The target is a bacterial MaoC-like domain-containing protein; the sequence shown may be one domain of it.

Target sequence: MIQAEDRKFVSLRIGEIASFERTIRADDVRAFADLSGDYSPLHMDDDYARSTQFGDRLVHGMFLGSLVSRLVGMHMPGKHALLMKESLEFKKPVRIGDTVRIEGEIMIASPSTHIIELDIRLYAENMLVATGRVHVQVRDE

Starting binder, the first running best: QQNDDEYEFLIDFTFDAMRKYKRKHGKISEELERMVERAFKMFQNGEDLEDIIEMLKEFLAEQ

Modelled complex:
């Protein structure tokens, strides 16, 4: 099991980027449906999804949102993070089998609050599929 | 609680201001950082939120 990063506020630099990739599996989509209760046929029913303009099942937008939680809680800043706000805009659909790259870039860091603002970018197959912004408090000693 | 809502507003206001400042000038100046610090100290000392916001607006208008 990977360990969460142990970043203190003072070590964080504006412009610093954290990222990771995840290839989306059918099992991931089912696990998210089981967790969330979102069994919408667009995500869960092959025959239904093939009949749509998308031609195949789509990954839940909020599953992608959960990968932002991983970025913040594991990669930057890691274990001291408290996610305070997250906004996402979904620009293109993501399909089972896509490899998604999640990037977070520190745009602002406030010493007064120990809150950082990250720009969030998600890419699937090198195409921008979502953008976002998060506010994260770094709860260091 | 009342202070929790005002605190969240001050956070949002200052981040919005810092984001706009960075867009215009390329970075956040030490002077802006000090003004944000002063704002939070004034808030902690119980000063009126509207007075704090006006101080920040006056500073930002000069930038």
């Amino acid at each position: 099991m990977i360990q969460a990063e142990d970043r203190k506020f003072v070590s964080l630099r504006i412009g610093e980027i954290a990222s990771f990739e995840r290839t989306i599996r059918a099992d991931d989509v089912r696990a998210f449906a089981d967790l969330s209760g979102d069994y919408s046929p667009l995500h869960m029913d092959d025959d239904y999804a093939r009949s749509t303009q998308f031609g195949d099942r789509l990954v839940h937008g909020m599953f992608l949102g959960s990968l932002v939680s991983r970025l913040v809680g594991m990669h930057m800043p890691g274990k001291h993070a408290l996610l305070m706000k997250e906004s996402l805009e979904f620009k293109k659909p993501v399909r089972i089998g896509d490899t998604v790259r999640i990037e977070g870039e520190i745009m602002i860091a406030s010493p007064s609050t120990h809150i950082i603002e990250l720009d969030i970018r998600l890419y699937a197959e090198n195409m921008l599929v979502a953008t976002g912004r998060v506010h994260v408090q770094v709860r260091d000693e | 609680q009342q202070n929790d809502d005002e605190y969240e507003f001050l956070i949002d206001f200052t981040f919005d201001a810092m984001r706009k400042y960075k867009r215009k000038h390329g970075k956040i100046s030490e002077e802006l950082e000090r003004m944000v610090e002063r704002a939070f100290k004034m808030f902690q000392n119980g000063e009126d939120l509207e007075d704090i916001i006006e101080m920040l607006k006056e500073f930002l208008a000069e930038q």

Structures and changes in binding alike are computed here, not measured.

Q: The first mutant carries three substitutions: M to A at position 18 and R to Q at position 19, both in helix 1, and F to L at position 40 in helix 2. In the starting binder, M18 touches the target's I108, R19 forms a salt bridge with the target's E117 and lies against I108 and R133, and F40 rests on S112 and T113. What happens to predicted binding?

A: The mutant scores far below the running best, which stays as it is. The binder takes a different pose, and all three new side chains make only slight contacts. Glutamine has no charge to pair with E117, which may contribute, but the three changes cannot be separated.

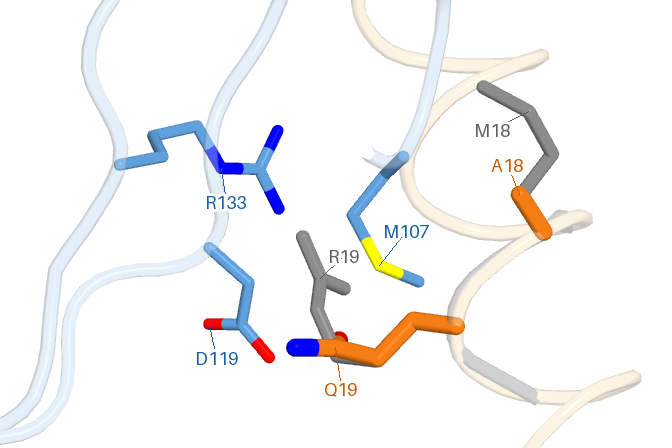
Close-up of M to A at position 18 and R to Q at position 19, with old side chains gray, new ones orange and the target's M107, D119 and R133 blue; the old binder is laid onto the new pose. Each close-up shows one of several predicted models, with close polar atoms joined by dashes; the text counts only contacts that most of the models share.

Q: Next, the starting binder takes one substitution, I to Q at position 28, in the loop between the helices. I28 touches the target's I108. Does a polar side chain suit this spot?

A: On its own, it is predicted to diminish binding, so the running best is unchanged. Q28 touches the target's I14 and I108 and hydrogen-bonds to the backbone of A109. Elsewhere, however, K22 loses its hydrogen bond to the backbone of M107 and F40 loses S112, which may outweigh the gain.

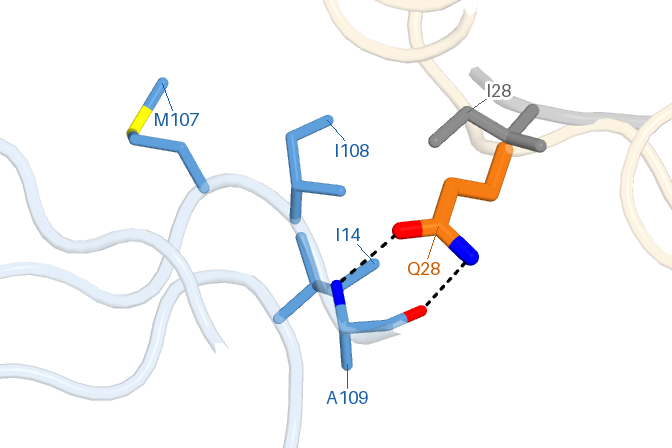
Close-up of I to Q at position 28, with the target's I14, M107, I108 and A109.

Q: The starting binder now takes R to Q at position 19, E to Q at position 37 and F to L at position 40. R19 pairs with the target's E117, E37 in helix 2 lightly meets S112, and F40 rests on S112 and T113. What is the combined effect?

A: This mutant is predicted to bind much more weakly, and the running best stands. The pose shifts: Q19 hydrogen-bonds to the target's D119, Q37 to the backbone of A109, and L40 moves to S110. I28 loses I108. The lost charge pairing with E117 is again a possible reason, not an isolated one.

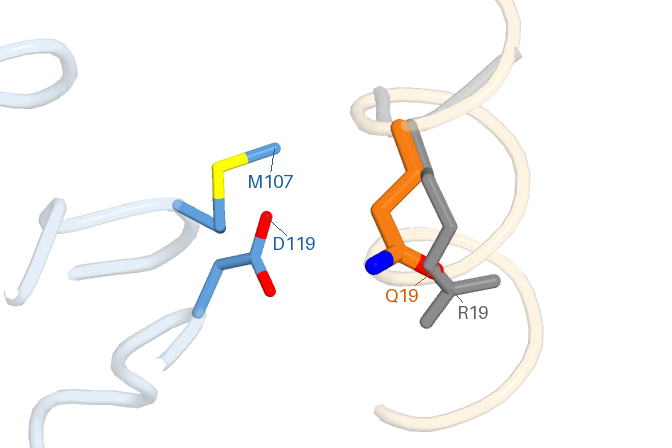
Close-up of R to Q at position 19, with the target's M107 and D119; the old binder is laid onto the new pose.

Q: I to Q at position 28 returns, joined by T to I at position 14 and M to H at position 18, both in helix 1. T14 has no steady target contact, while M18 and I28 each touch the target's I108. How does this mutant compare with the starting binder?

A: It is predicted to boost binding, and all three substitutions carry forward in the new running best. H18 keeps I108, and Q28 touches I14 and hydrogen-bonds to the backbone of A109. I11 gains T113 and E33 gains a hydrogen bond to S110, though F40 loses S112. Since position 28 alone went the other way, the gain depends on the company it keeps; which partner matters is unresolved.

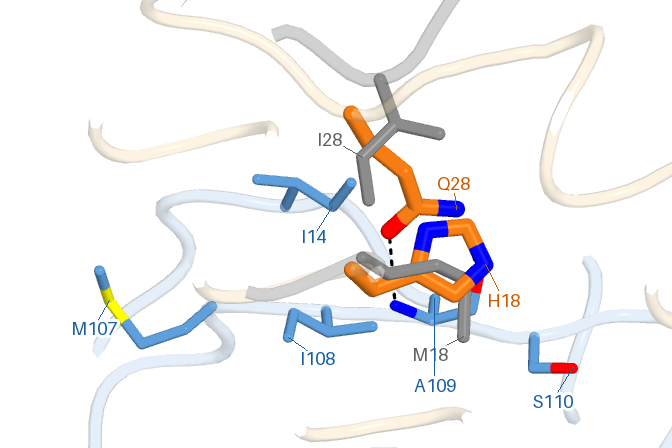
Close-up of M to H at position 18 and I to Q at position 28, with the target's I14, M107, I108, A109 and S110.

Q: M to Q at position 35 is the only substitution in the next mutant. M35 sits in helix 2 without steady target contact. Does its chemistry matter?

A: The change is predicted to be harmless, scoring level with the running best, which is kept. Q35 has no steady target contact either, so there is probably little at the interface to disturb.

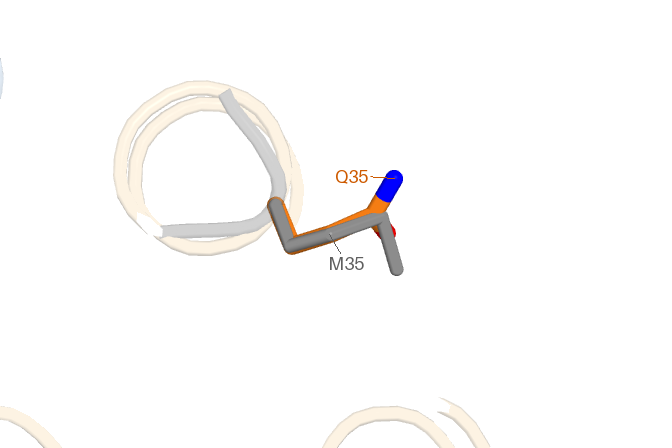
Close-up of M to Q at position 35, where no target residue is close enough to be drawn.

Q: Three substitutions follow: E to R at position 8 in helix 1, and E to D at position 30 and E to G at position 37 in helix 2. E8 and E30 have no steady target contact; E37 hydrogen-bonds to the target's S112 through its own backbone. What does the mutant do?

A: It scores above the running best and replaces it, carrying all three changes forward. R8 brushes M84, D30 touches nothing steadily, and G37 keeps its backbone hydrogen bond, which needs no side chain. These contacts hardly explain the gain.

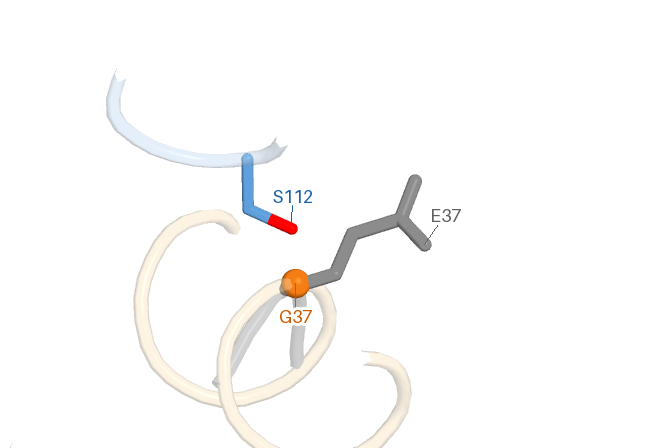
Close-up of E to G at position 37, with the target's S112.

Q: What follows from F to L at position 15, K to W at position 22 and Q to Y at position 28? In helix 1, F15 touches the target's I108, S110, I115, I116, E117 and H135, and K22 hydrogen-bonds to the backbone of M107. Q28 does the same to A109.

A: The mutant is predicted to be strongly harmful, and the running best holds. L15 keeps only I108, I115 and H135, perhaps because leucine is smaller and lacks an aromatic ring. W22 touches M107 without the hydrogen bond, Y28 switches to the backbone of M107, and G37 loses S112. The blame is shared.

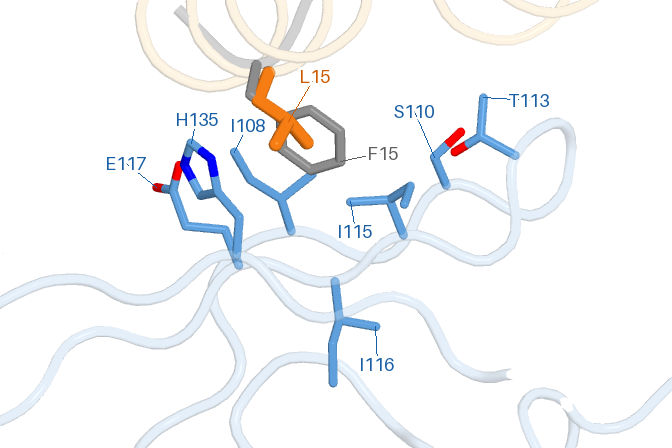
Close-up of F to L at position 15, with the target's I108, S110, T113, I115, I116, E117 and H135.

Q: Another mutant combines D to Q at position 12, Q to W at position 28 and E to M at position 33. D12 in helix 1 forms a salt bridge with the target's K85, Q28 bonds to A109's backbone, and E33 in helix 2 hydrogen-bonds to S110 and S112. Can the new side chains stand in?

A: Predicted binding drops sharply, and the running best remains. The model finds no placement it can trust, so there are no new contacts to read. Glutamine cannot replace D12's charge opposite K85, one plausible factor among three.

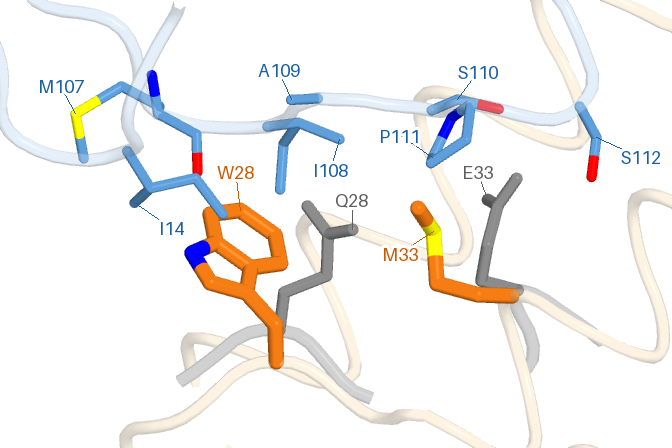
Close-up of Q to W at position 28 and E to M at position 33, laid onto the earlier design's pose, with the target's I14, M107, I108, A109, S110, P111 and S112.

Q: Now H to L at position 18 is combined with V to H at position 36 and G to H at position 37. H18 touches the target's I108, V36 lightly meets S110, S112 and T113, and G37's backbone bonds to S112. What is the result?

A: This mutant scores far below the running best, which stays. L18 keeps I108, but H37 rests on S112 without the backbone hydrogen bond, and Y7 loses M84. The added bulk at 37 may interfere, though the trio hides each part.

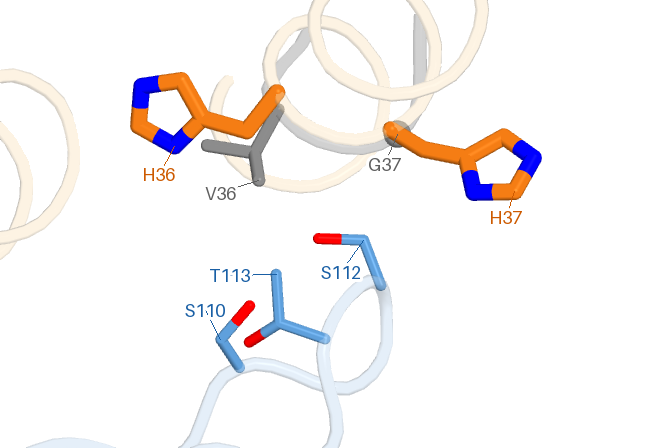
Close-up of V to H at position 36 and G to H at position 37, with the target's S110, S112 and T113.

Q: Y7, in helix 1, touches the target's M84. Does Y to F at position 7 alter binding?

A: It is predicted to be harmless, about equal to the running best, which is retained. F7 keeps both the aromatic ring and the contact with M84, so the hydroxyl seems dispensable.

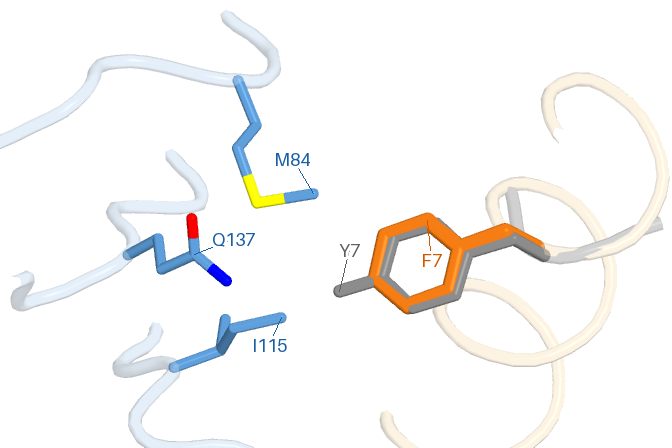
Close-up of Y to F at position 7, with the target's M84, I115 and Q137.

Q: H to V at position 18 is tested alone. H18 touches the target's I108. What does a smaller, nonpolar side chain do?

A: It is predicted to bind far more weakly, leaving the running best in place. V18 still meets I108, so that contact does not explain the drop. Y7 loses M84, I11 loses T113 and K22 loses its contact with M107's side chain, which may matter more.

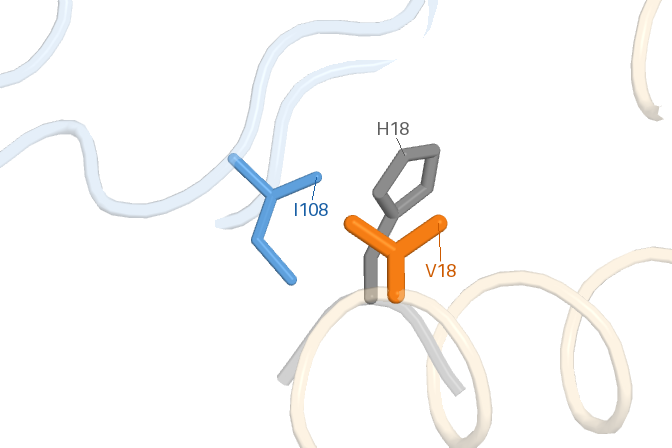
Close-up of H to V at position 18, with the target's I108.

Q: Consider I to S at position 11, R to E at position 19 and F to Q at position 40. I11 in helix 1 touches the target's T113 and I115, R19 pairs with E117, and F40 rests on T113. What becomes of the complex?

A: The mutant is predicted to be severely harmful, the model settles on no reliable placement, and the running best is kept. E19 would set a negative charge against the negative E117, a likely problem, but not one tested alone.

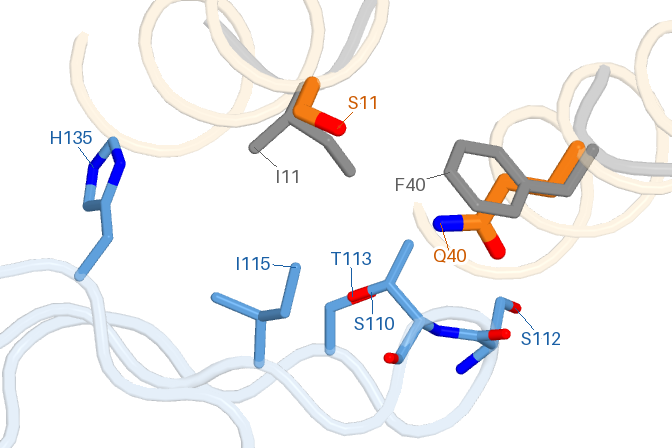
Close-up of I to S at position 11 and F to Q at position 40, laid onto the earlier design's pose, with the target's S110, S112, T113, I115 and H135.

Q: R to K at position 8, H to F at position 18 and Q to N at position 28 come together. R8 brushes the target's M84, H18 touches I108, and Q28 touches I14 and bonds to A109's backbone. How does the mutant fare?

A: It scores far below the running best, which stands. F18 touches I108 and S110, yet K8 has no steady contact and N28 only grazes I14 and M107. Asparagine is shorter than glutamine, which may cost the bond to A109; the separate effects remain unknown.

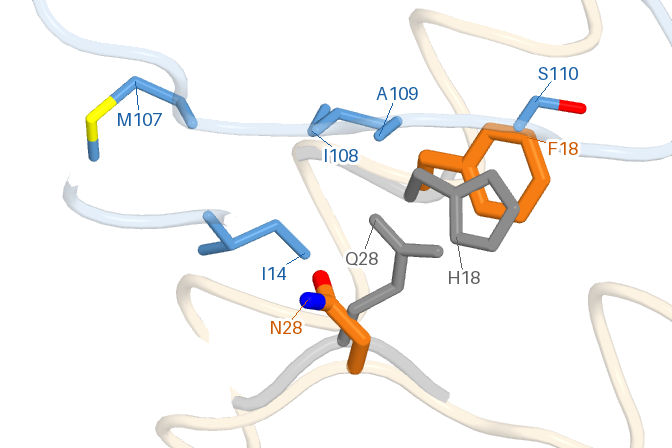
Close-up of H to F at position 18 and Q to N at position 28, with the target's I14, M107, I108, A109 and S110.

Q: Helix 1 takes D to E at position 12, R to F at position 19 and K to L at position 22. D12 pairs with the target's K85, R19 with E117, and K22 hydrogen-bonds to M107's backbone. Which links survive, and what happens to binding?

A: Binding is predicted to diminish greatly, so the running best is unchanged. E12 keeps the salt bridge with K85. F19 touches only R133, and L22 touches M107 without the hydrogen bond. Nonpolar side chains cannot supply these polar links, a probable reason for the loss.

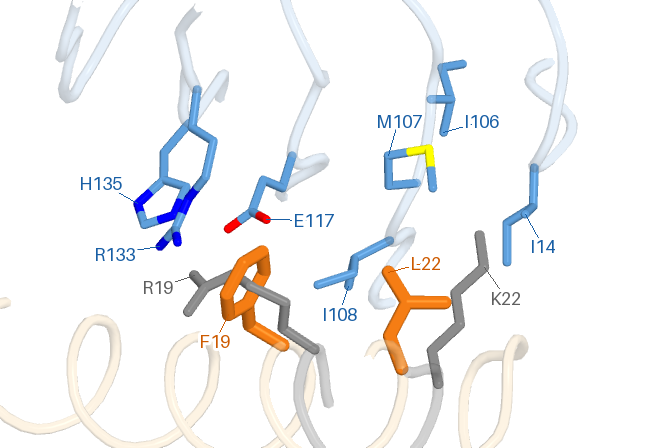
Close-up of R to F at position 19 and K to L at position 22, with the target's I14, I106, M107, I108, E117, R133 and H135.

Q: F to M at position 40 is a single substitution in helix 2. F40 rests on the target's T113. Does methionine do the job?

A: It is predicted to be helpful, and the mutant becomes the running best, with M40 carried forward. M40 touches both S112 and T113, while Y7 loses M84. The nonpolar character is kept, and the wider contact may account for the gain.

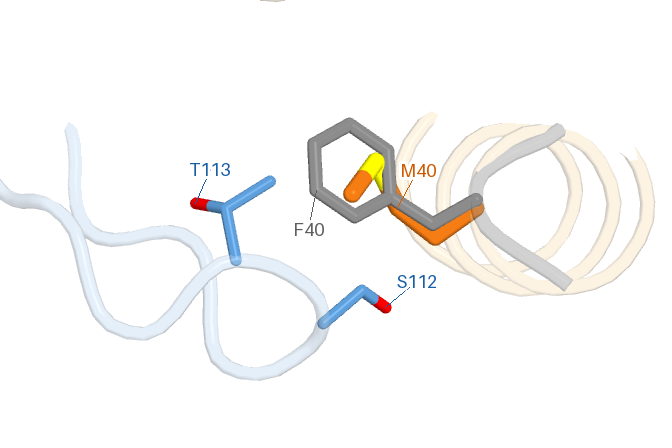
Close-up of F to M at position 40, with the target's S112 and T113.

Q: With M40 in place, what do D to E at position 12, H to I at position 18 and E to Q at position 33 do together? D12 pairs with the target's K85, H18 touches I108, and E33 hydrogen-bonds to S110 and S112 and touches P111.

A: The mutant is predicted to bind much more weakly, and the running best stays. No trustworthy placement emerges, so the contacts cannot explain the result. Glutamate preserves the charge at 12, but Q33 loses the one at 33, which may or may not matter.

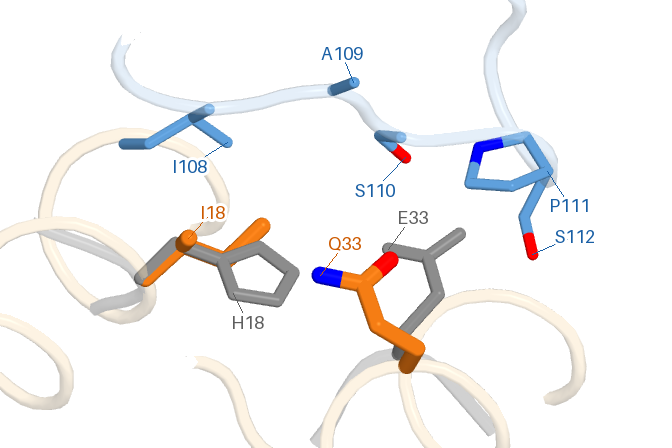
Close-up of H to I at position 18 and E to Q at position 33, laid onto the earlier design's pose, with the target's I108, A109, S110, P111 and S112.

Q: Another mutant has R to K at position 19, Q to R at position 28 and G to A at position 37. R19 pairs with the target's E117, Q28 bonds to A109's backbone, and G37's backbone bonds to S112. Are these milder swaps tolerated?

A: No: the mutant scores far below the running best, without a dependable placement. K19 keeps the positive charge, so losing charge there cannot be the cause. Nothing in the contacts says which change does the damage.

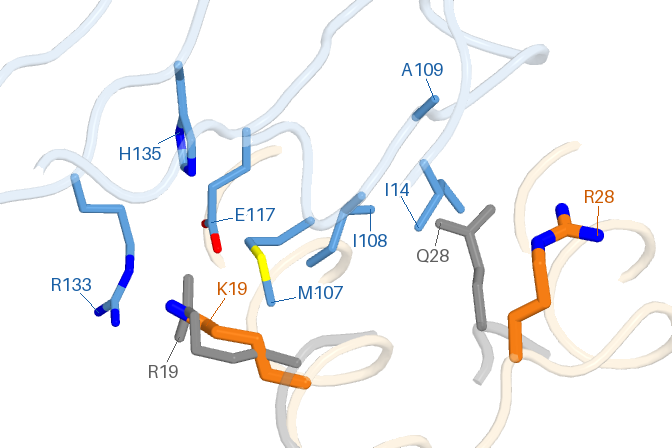
Close-up of R to K at position 19 and Q to R at position 28, with the target's I14, M107, I108, A109, E117, R133 and H135.

The running best after F to M at position 40 is therefore the best design overall, with predicted binding far better than the starting binder's: QQNDDEYRFLIDFIFDAHRKYKRKHGKQSDELERMVGRAMKMFQNGEDLEDIIEMLKEFLAEQ

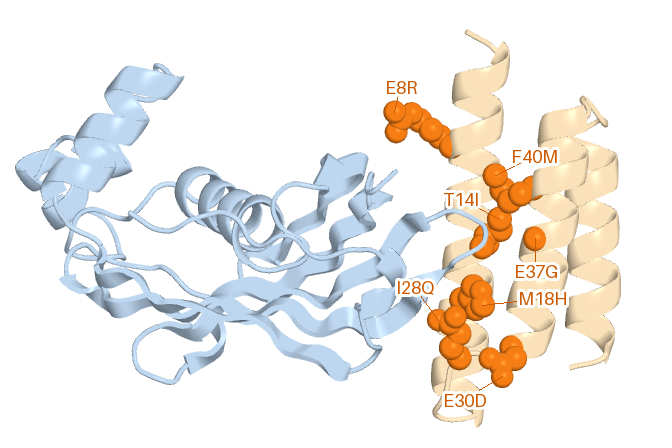
The whole final complex, with the target pale blue, the binder pale orange and the side chains that differ from the start as orange spheres.

Q: What does this target want from a binder?

A: On helix 1, the predictions favor an acid at 12 facing the target's K85, a large aromatic at 15 over I108, I115 and H135, arginine at 19 pairing with E117, and lysine at 22 reaching M107's backbone. They also favor nonpolar I11 against T113 and I115. Histidine at 18 is the clearest case there: valine alone is strongly harmful, and mutants with leucine, phenylalanine or isoleucine also fail, though in company. In the loop, glutamine at 28 suits A109's backbone, but only alongside other changes. On helix 2, E33 serves S110 and S112, glycine at 37 leaves the backbone free to bond to S112, and methionine at 40 beats phenylalanine in a direct test. Best avoided are lost or reversed charge at 19, nonpolar replacements at 22, and bulk at 37, with the caution that these were tried only in combinations. Positions 7 and 35 tolerate the single changes tested.